Substitutions in a helical minibinder against PTS system tagatose-specific transporter subunit IIA-TPr

The surface considered here comprised helices and neighbouring loops of the enterobacterial PTS system tagatose-specific transporter subunit IIA-TPr, together with stretches near both ends of the chain shown. All structures and binding outcomes were computational predictions, and none came from an assay.

Target sequence: MLEILAGDIPLPAGEEPQPAPQFDEEATFTLRNPHGLHARPSAVLVKAVKQWRSQIRVENLDTRSAIVDAKNLMRVVSLGAKQGHRLHFMASGNDAQQALKAIGDAFNAGLGEIAAQPQQVSQEAVKTKRSWLSRIFS

Starting binder sequence: DNYYLAALVEFYMSPIMDFPEARRFFRRLVRRYGLSEEELGRFGFEFMEREMDLFLDFYMAESEREKRRILREIMRRFRRFVREEKRRQ

In silico complex, binder last:
């Protein structure tokens, strides 16, 4: 008898798996960005995704995330993807194959960070960035 | 993760604050409704959560004229959002 399981708080019900969306093509890419899929690489990814007519969904296999619309930046950021996580893309539409290839190319190019920022990384590490709020209340 | 979402809000709001009309708008709104820094931050996050496509449109806009057009819409909707939130309190 597994009495321990009966008394535990249930797993988050709001994160229950959704049925996989209908899709024509799929691909999985591993995130290489050292600081994860934060706002900047997420914006680059979503910009690349939005150029295609296909419906594109994505999930984080390593956190077992919900499947979300890859064109929705807040949802993509909410995947909590970290370096090494595998993101599974599912595309439906006439340009699905081309869309997934473009997404893969964006991952291989480092989503705007790895190849583009060898000198700028030291600038970010040194500066304390003031928040948007401080520009109003200062 | 909360820090990713906070960084997202900062990413989109920072370039908006480079526009003088945006800084004036937010300062007037703060004075009109007596907003604290914490309250404005919460409203900014909640508004962006609801209107993320508008912020992405701003980020993707290719000209300053187009960015200013979208910025005016952001400001109009944010004023309405704040008004409605204060009515509920």
């Amino acid at each position: 008898m597994l009495e321990i399981l009966a008394g535990d708080i249930p797993l988050p019900a709001g994160e229950e798996p959704q049925p996989a969306p209908q899709f024509d093509e799929e691909a999985t890419f591993t995130l290489r960005n050292p600081h994860g899929l934060h706002a900047r690489p997420s914006a680059v990814l979503v910009k690349a995704v939005k150029q295609w007519r296909s419906q594109i969904r994505v999930e984080n296999l390593d956190t077992r995330s919900a499947i979300v619309d890859a064109k929705n930046l807040m949802r993509v950021v909410s995947l909590g993807a970290k370096q090494g996580h595998r993101l599974h893309f599912m595309a439906s539409g006439n340009d699905a194959q081309q869309a997934l290839k473009a997404i893969g190319d964006a991952f291989n190019a480092g989503l705007g960070e790895i190849a583009a920022q060898p000198q700028q990384v030291s600038q970010e590490a040194v500066k304390t960035k003031r928040s948007w709020l401080s520009r109003i209340f200062s | 993760d909360n820090y990713y979402l906070a960084a997202l809000v900062e990413f989109y709001m920072s370039p908006i604050m480079d526009f003088p009309e945006a800084r004036r708008f937010f300062r007037r709104l703060v004075r009109r409704y007596g907003l604290s820094e914490e309250e404005l931050g919460r409203f900014g996050f909640e508004f962006m959560e609801r209107e993320m496509d508008l912020f992405l449109d701003f980020y993707m806009a290719e000209s300053e004229r187009e960015k200013r057009r979208i910025l005016r819409e952001i400001m109009r909707r944010f004023r309405r959002f704040v008004r409605e939130e204060k009515r509920r309190q």

The 89-residue starting binder could not be placed reliably on the target. Each mutant of the binder was made from, and compared with, the best design so far, termed the baseline.

The V30Y and Y59F substitutions together had little effect on predicted affinity. They added an aromatic ring to binder helix 2 and removed a hydroxyl from helix 3, but the binding mode remained undefined, and neither was kept.

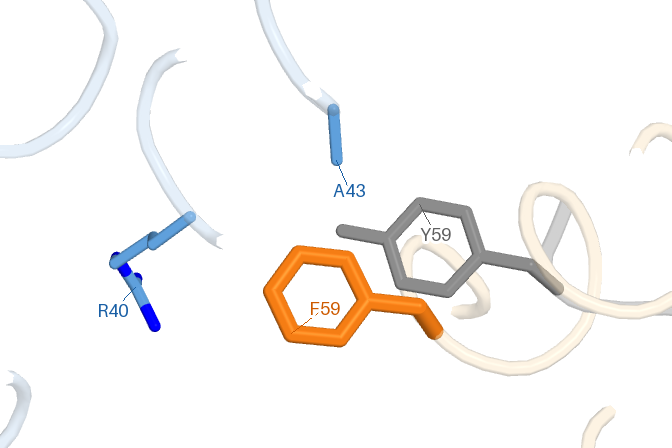
Y59F with target R40 and A43; close-ups show the old side chain in gray, the new in orange and target residues in blue. These views use one predicted model apiece and draw its polar contacts as dashes; only those that persist from model to model count as bonds in the text.

The L35V, L40D and Y59Q mutant showed a loss in predicted affinity and was discarded. It shortened a loop residue and made two helix 3 positions more polar. Without a dependable complex, contacts could not explain the loss.

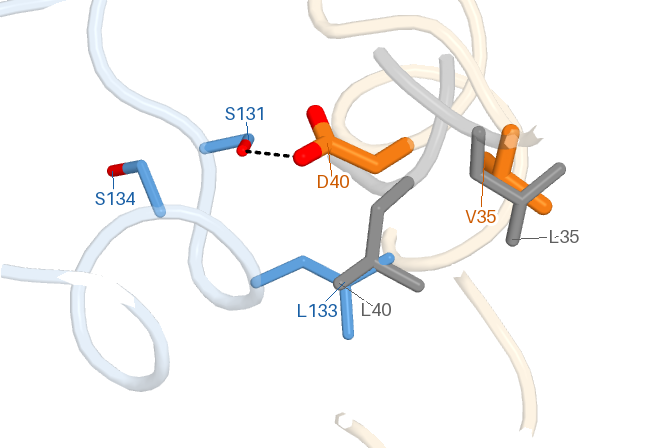
L40D and L35V with target S131, L133 and S134, the old binder overlaid on the new pose.

With M17I, F45Y and M60V, predicted binding rose sharply, and this mutant became the baseline. A defined complex emerged: I17 in helix 1 lay against target W132 and R135, while V60 in helix 3 rested on target A43, V44 and K47 and formed a backbone hydrogen bond to R40. Y45 made no consistent contact. Compact, branched side chains may have fitted better than flexible methionines, although no substitution could be credited individually.

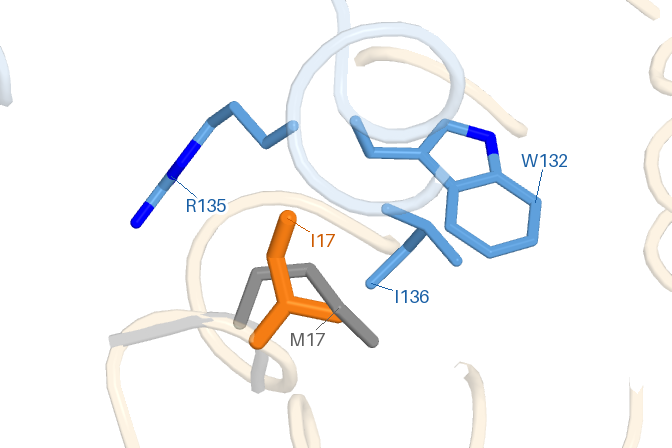
M17I with target W132, R135 and I136, the old binder overlaid on the new pose.

Carrying Y4F and E64P, the binder was predicted to attach about as firmly as before. Loop residue 4 moved from target P10, L11 and P12 to S78, position 64 in helix 4 stayed clear of the target, and binder M52 reached target N72. The baseline was unchanged.

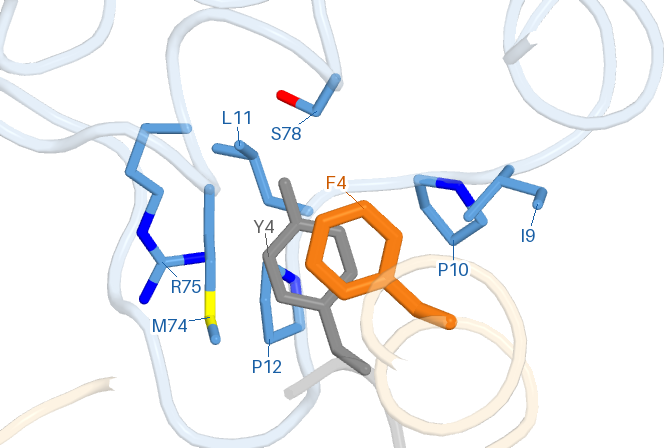
Y4F with target P10, L11, P12 and S78.

The F11M, D18Y and Y59S substitutions reduced predicted affinity and were dropped. In helix 1, M11 retained target H38, A39 and V77 but lost I4, L5, A6 and I9, while Y18 traded a salt bridge with target R135 for contact with Q123. S59 kept its backbone hydrogen bond to target R40 but left A39 and A43. These losses apparently outweighed new interactions, including a salt bridge between binder E62 and target R40.

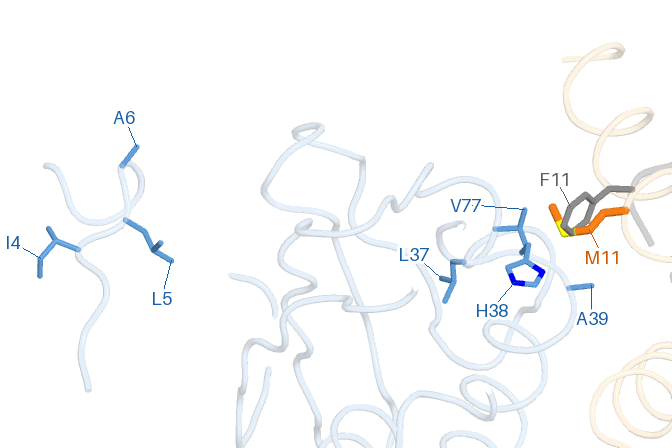
F11M with target I4, L5, A6, H38, A39 and V77.

For the Y4F, I17M and R27Q mutant, the prediction was a loss in affinity, and the baseline stood. F4 again moved to target S78. M17 added contact with target I136 and a backbone hydrogen bond to R135, but Q27 in helix 2 lacked the arginine's hydrogen bond to the R135 backbone. Binder R23 also left target I136, and binder Y59 left target A39. Extra contacts at one position thus did not guarantee a better design.

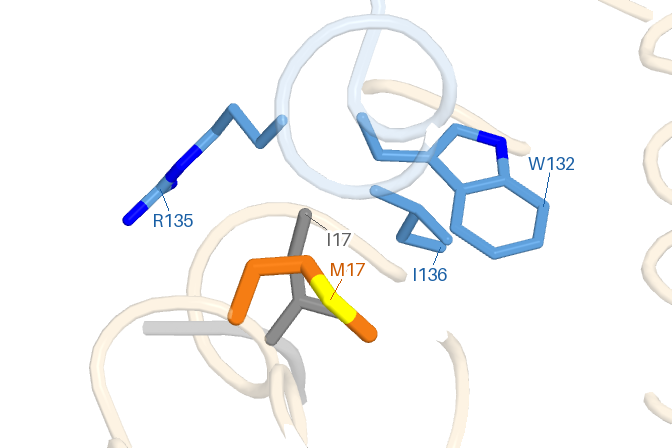
I17M with target W132, R135 and I136.

Predicted binding fell steeply with Y12Q and L56D, which were rejected. Y12 in helix 1 had covered target A39, L73 and V77 and hydrogen-bonded to S42; L56 in helix 3 had rested on target A43, V46, K47, K50 and L73. The mutant had no reliable binding mode, suggesting that this largely nonpolar patch tolerated polar replacements poorly.

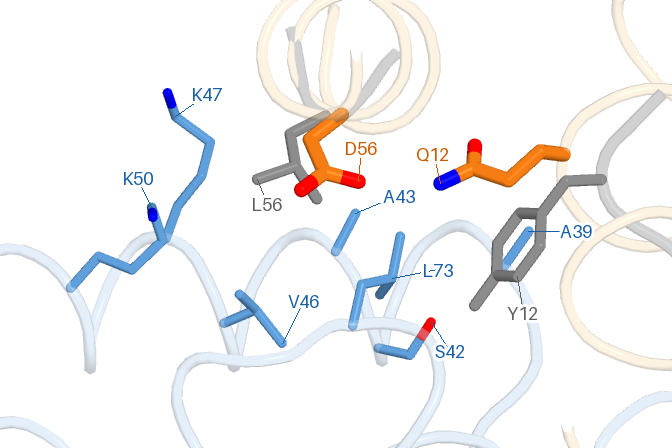
L56D and Y12Q with target A39, A43, V46 and L73, the mutant overlaid on the earlier pose.

Carrying S36T, the binder was expected to hold the target with similar firmness. Either loop residue only grazed target F137, so the added methyl group probably had little to engage. The substitution was not kept.

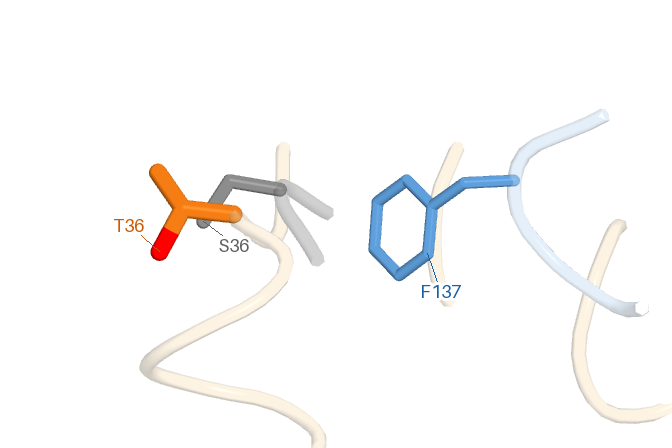
S36T with target F137.

The Y4F and L8D substitutions lowered predicted affinity and were set aside. L8 in helix 1 had contacted target I9, M74 and V77, whereas D8 kept only M74. The binder shifted, leaving F4 just brushing target N72 and M74. A carboxylate against these hydrophobic residues was the likely difficulty.

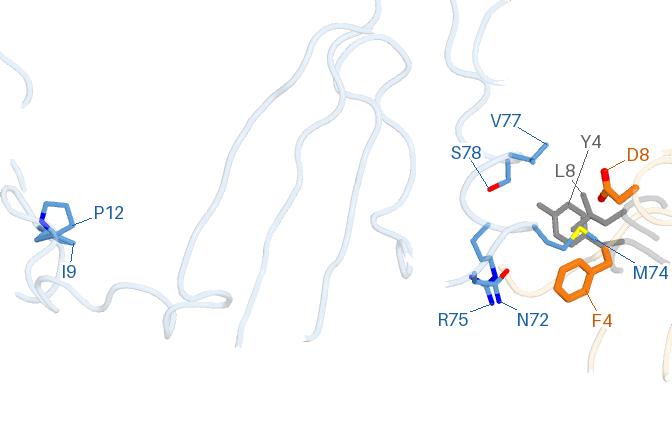
Y4F and L8D with target I9, N72, M74 and V77.

The Y4F and V60E mutant showed a large loss in predicted affinity, no longer had a defined binding mode, and was discarded. Because Y4F had appeared in a neutral mutant, suspicion fell on E60, which put a charge where valine had met target A43 and V44.

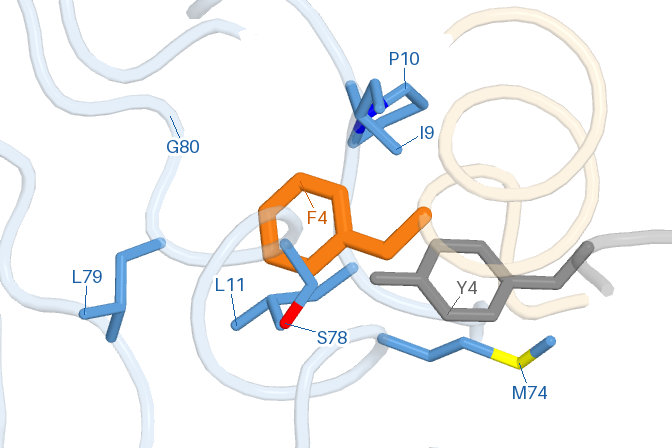
Y4F with target I9, P10, L11 and S78, the mutant overlaid on the earlier pose.

With L56I and Y59H, predicted binding went up, establishing a new baseline. I56 kept the leucine's partners, and H59 retained target A39 and the backbone hydrogen bond to R40 while releasing A43. Binder L8, I17 and M52 gained target S78, I136 and N72, respectively. The benefit may have come from a subtle reseating, but the two substitutions were not separated.

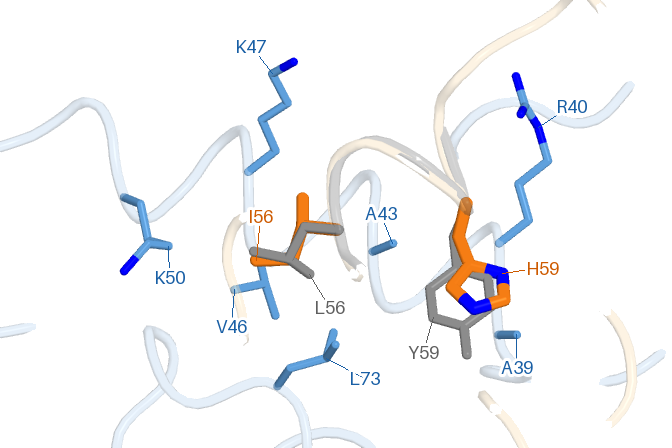
L56I and Y59H with target A39, R40, A43, V46 and L73.

Carrying Y4F, H59Y and V60M, the binder was predicted to attach far less firmly, and none was retained. F4 lost the hydrogen bond that Y4 now made to target S78. Y59 engaged target R40 but left A39, and M60 made no lasting contact, forfeiting the valine's packing and backbone hydrogen bond. This again suggested, without isolating it, a preference for a compact residue at position 60.

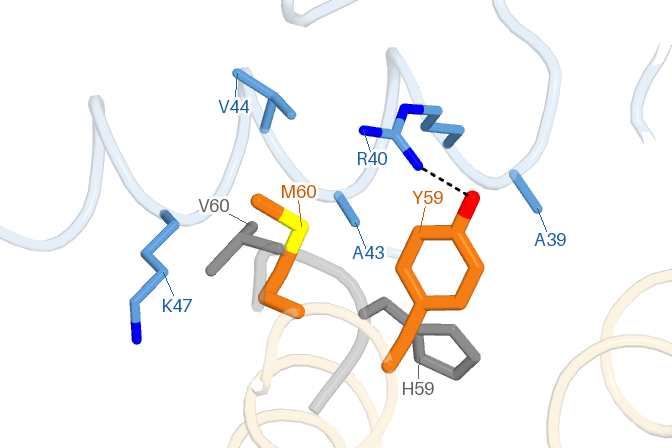
H59Y and V60M with target A39, R40, A43, V44 and K47.

The D53K substitution greatly reduced predicted affinity and was rejected. D53 in helix 3 had formed a salt bridge with target K50, which the lysine scarcely reached, and nearby binder I56 lost target V46 and K50. Replacing attraction with like charges probably pushed this part of the helix away.

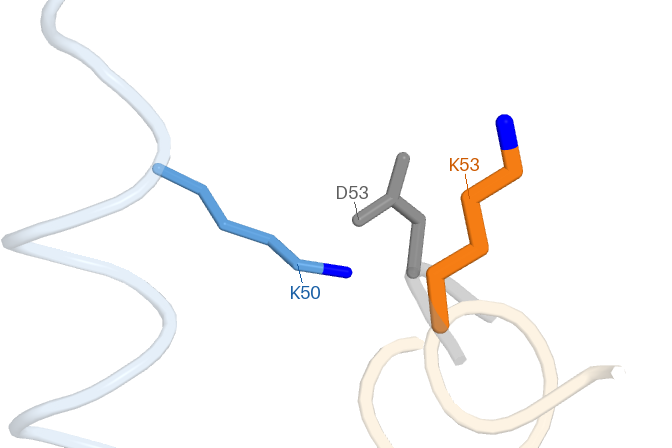
D53K with target K50.

The Y12L mutant showed a gain in predicted affinity and became the baseline. Leucine preserved the contacts with target A39, L73 and V77 while giving up the hydrogen bond to S42. That bond was evidently dispensable, and a smaller, wholly nonpolar side chain may have suited the patch better.

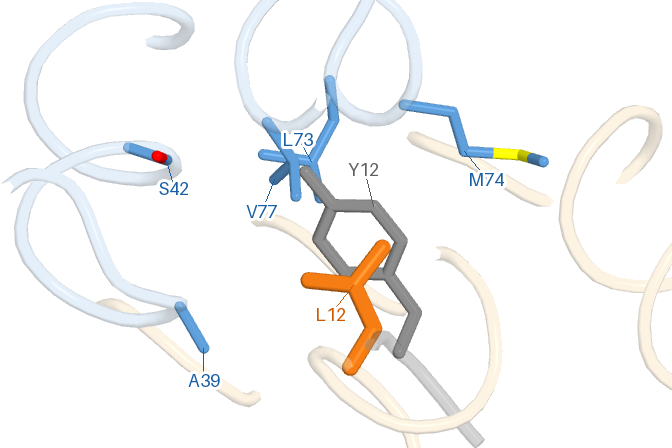
Y12L with target A39, S42, L73 and V77.

Predicted binding went up with L8V, which was carried forward. In this baseline L8 contacted only target S78, whereas V8 also reached M74 and V77, and binder M52 gained target M74. The shorter side chain may have let helix 1 settle closer while keeping the nonpolar character that aspartate had lacked.

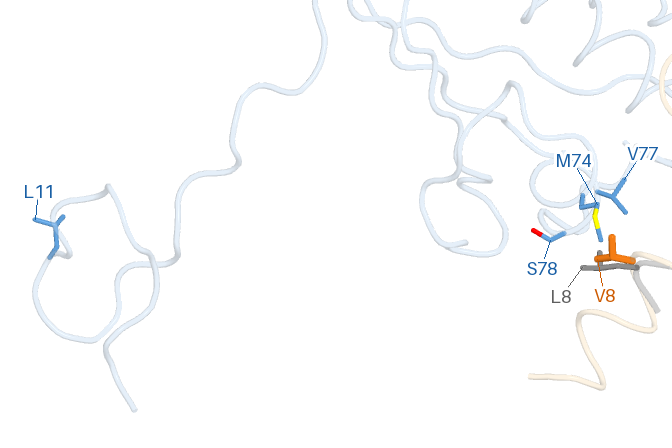
L8V with target M74, V77 and S78.

Carrying F11V and M52Q, the binder was predicted to attach more firmly, and both were kept. F11 had by then contacted only target V77; V11 added H38 and A39. In helix 3, Q52 exchanged packing on target N72, L73 and M74 for hydrogen bonds to the K71 and L73 backbone, plausible partners for an amide. Either substitution could have supplied the gain.

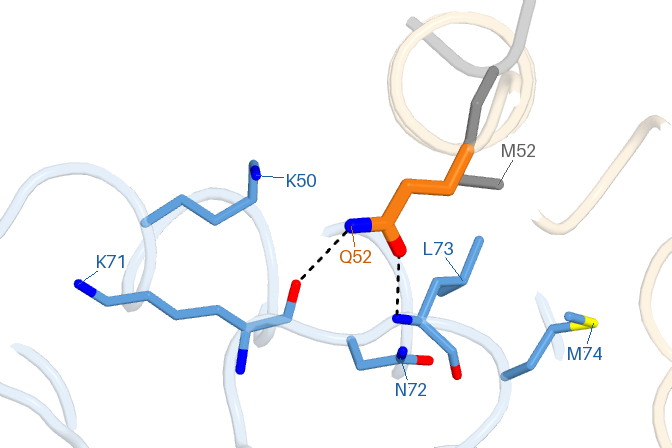
M52Q with target K71, N72, L73 and M74.

This last mutant was the best overall, with a confidently modelled interface and far stronger predicted binding than the starting design. It carried L8V, F11V, Y12L, M17I, F45Y, M52Q, L56I, Y59H and M60V.

Final binder sequence: DNYYLAAVVEVLMSPIIDFPEARRFFRRLVRRYGLSEEELGRFGYEFMEREQDLFIDFHVAESEREKRRILREIMRRFRRFVREEKRRQ

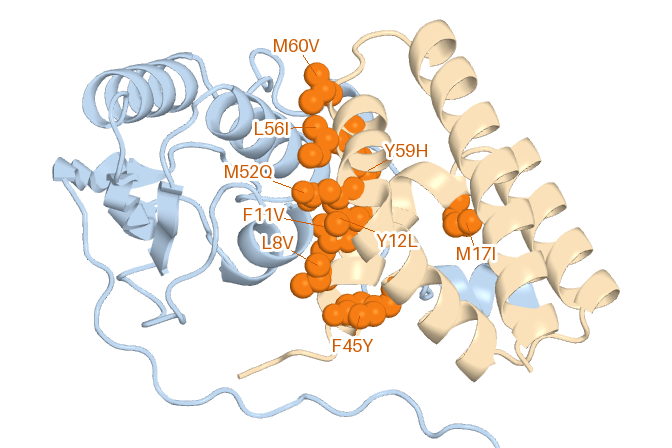
The final complex, with the target in pale blue, the binder in pale orange and side chains differing from the start as orange spheres.

Overall, the predictions favored modest aliphatic side chains at the centre of the interface: binder V8, V11 and L12 around target V77, and binder I56 and V60 along the target helix bearing A43, V44 and V46. Binder I17, F26 and L40 supplied a second hydrophobic contact with target W132 and I136, although their individual contributions were not established.

Around these patches, the predictions favored an acid at binder position 53 facing target K50, the best-supported polar interaction. The final model also paired binder D18, D57 and E62 with target R135, K47 and R40, respectively, and included hydrogen bonds to the target backbone from binder R27 and Q52. The predictions argued against a positive charge at position 53 and, from combined substitutions only, against acids at positions 8, 56 and 60, glutamine at 12 and methionine at 60.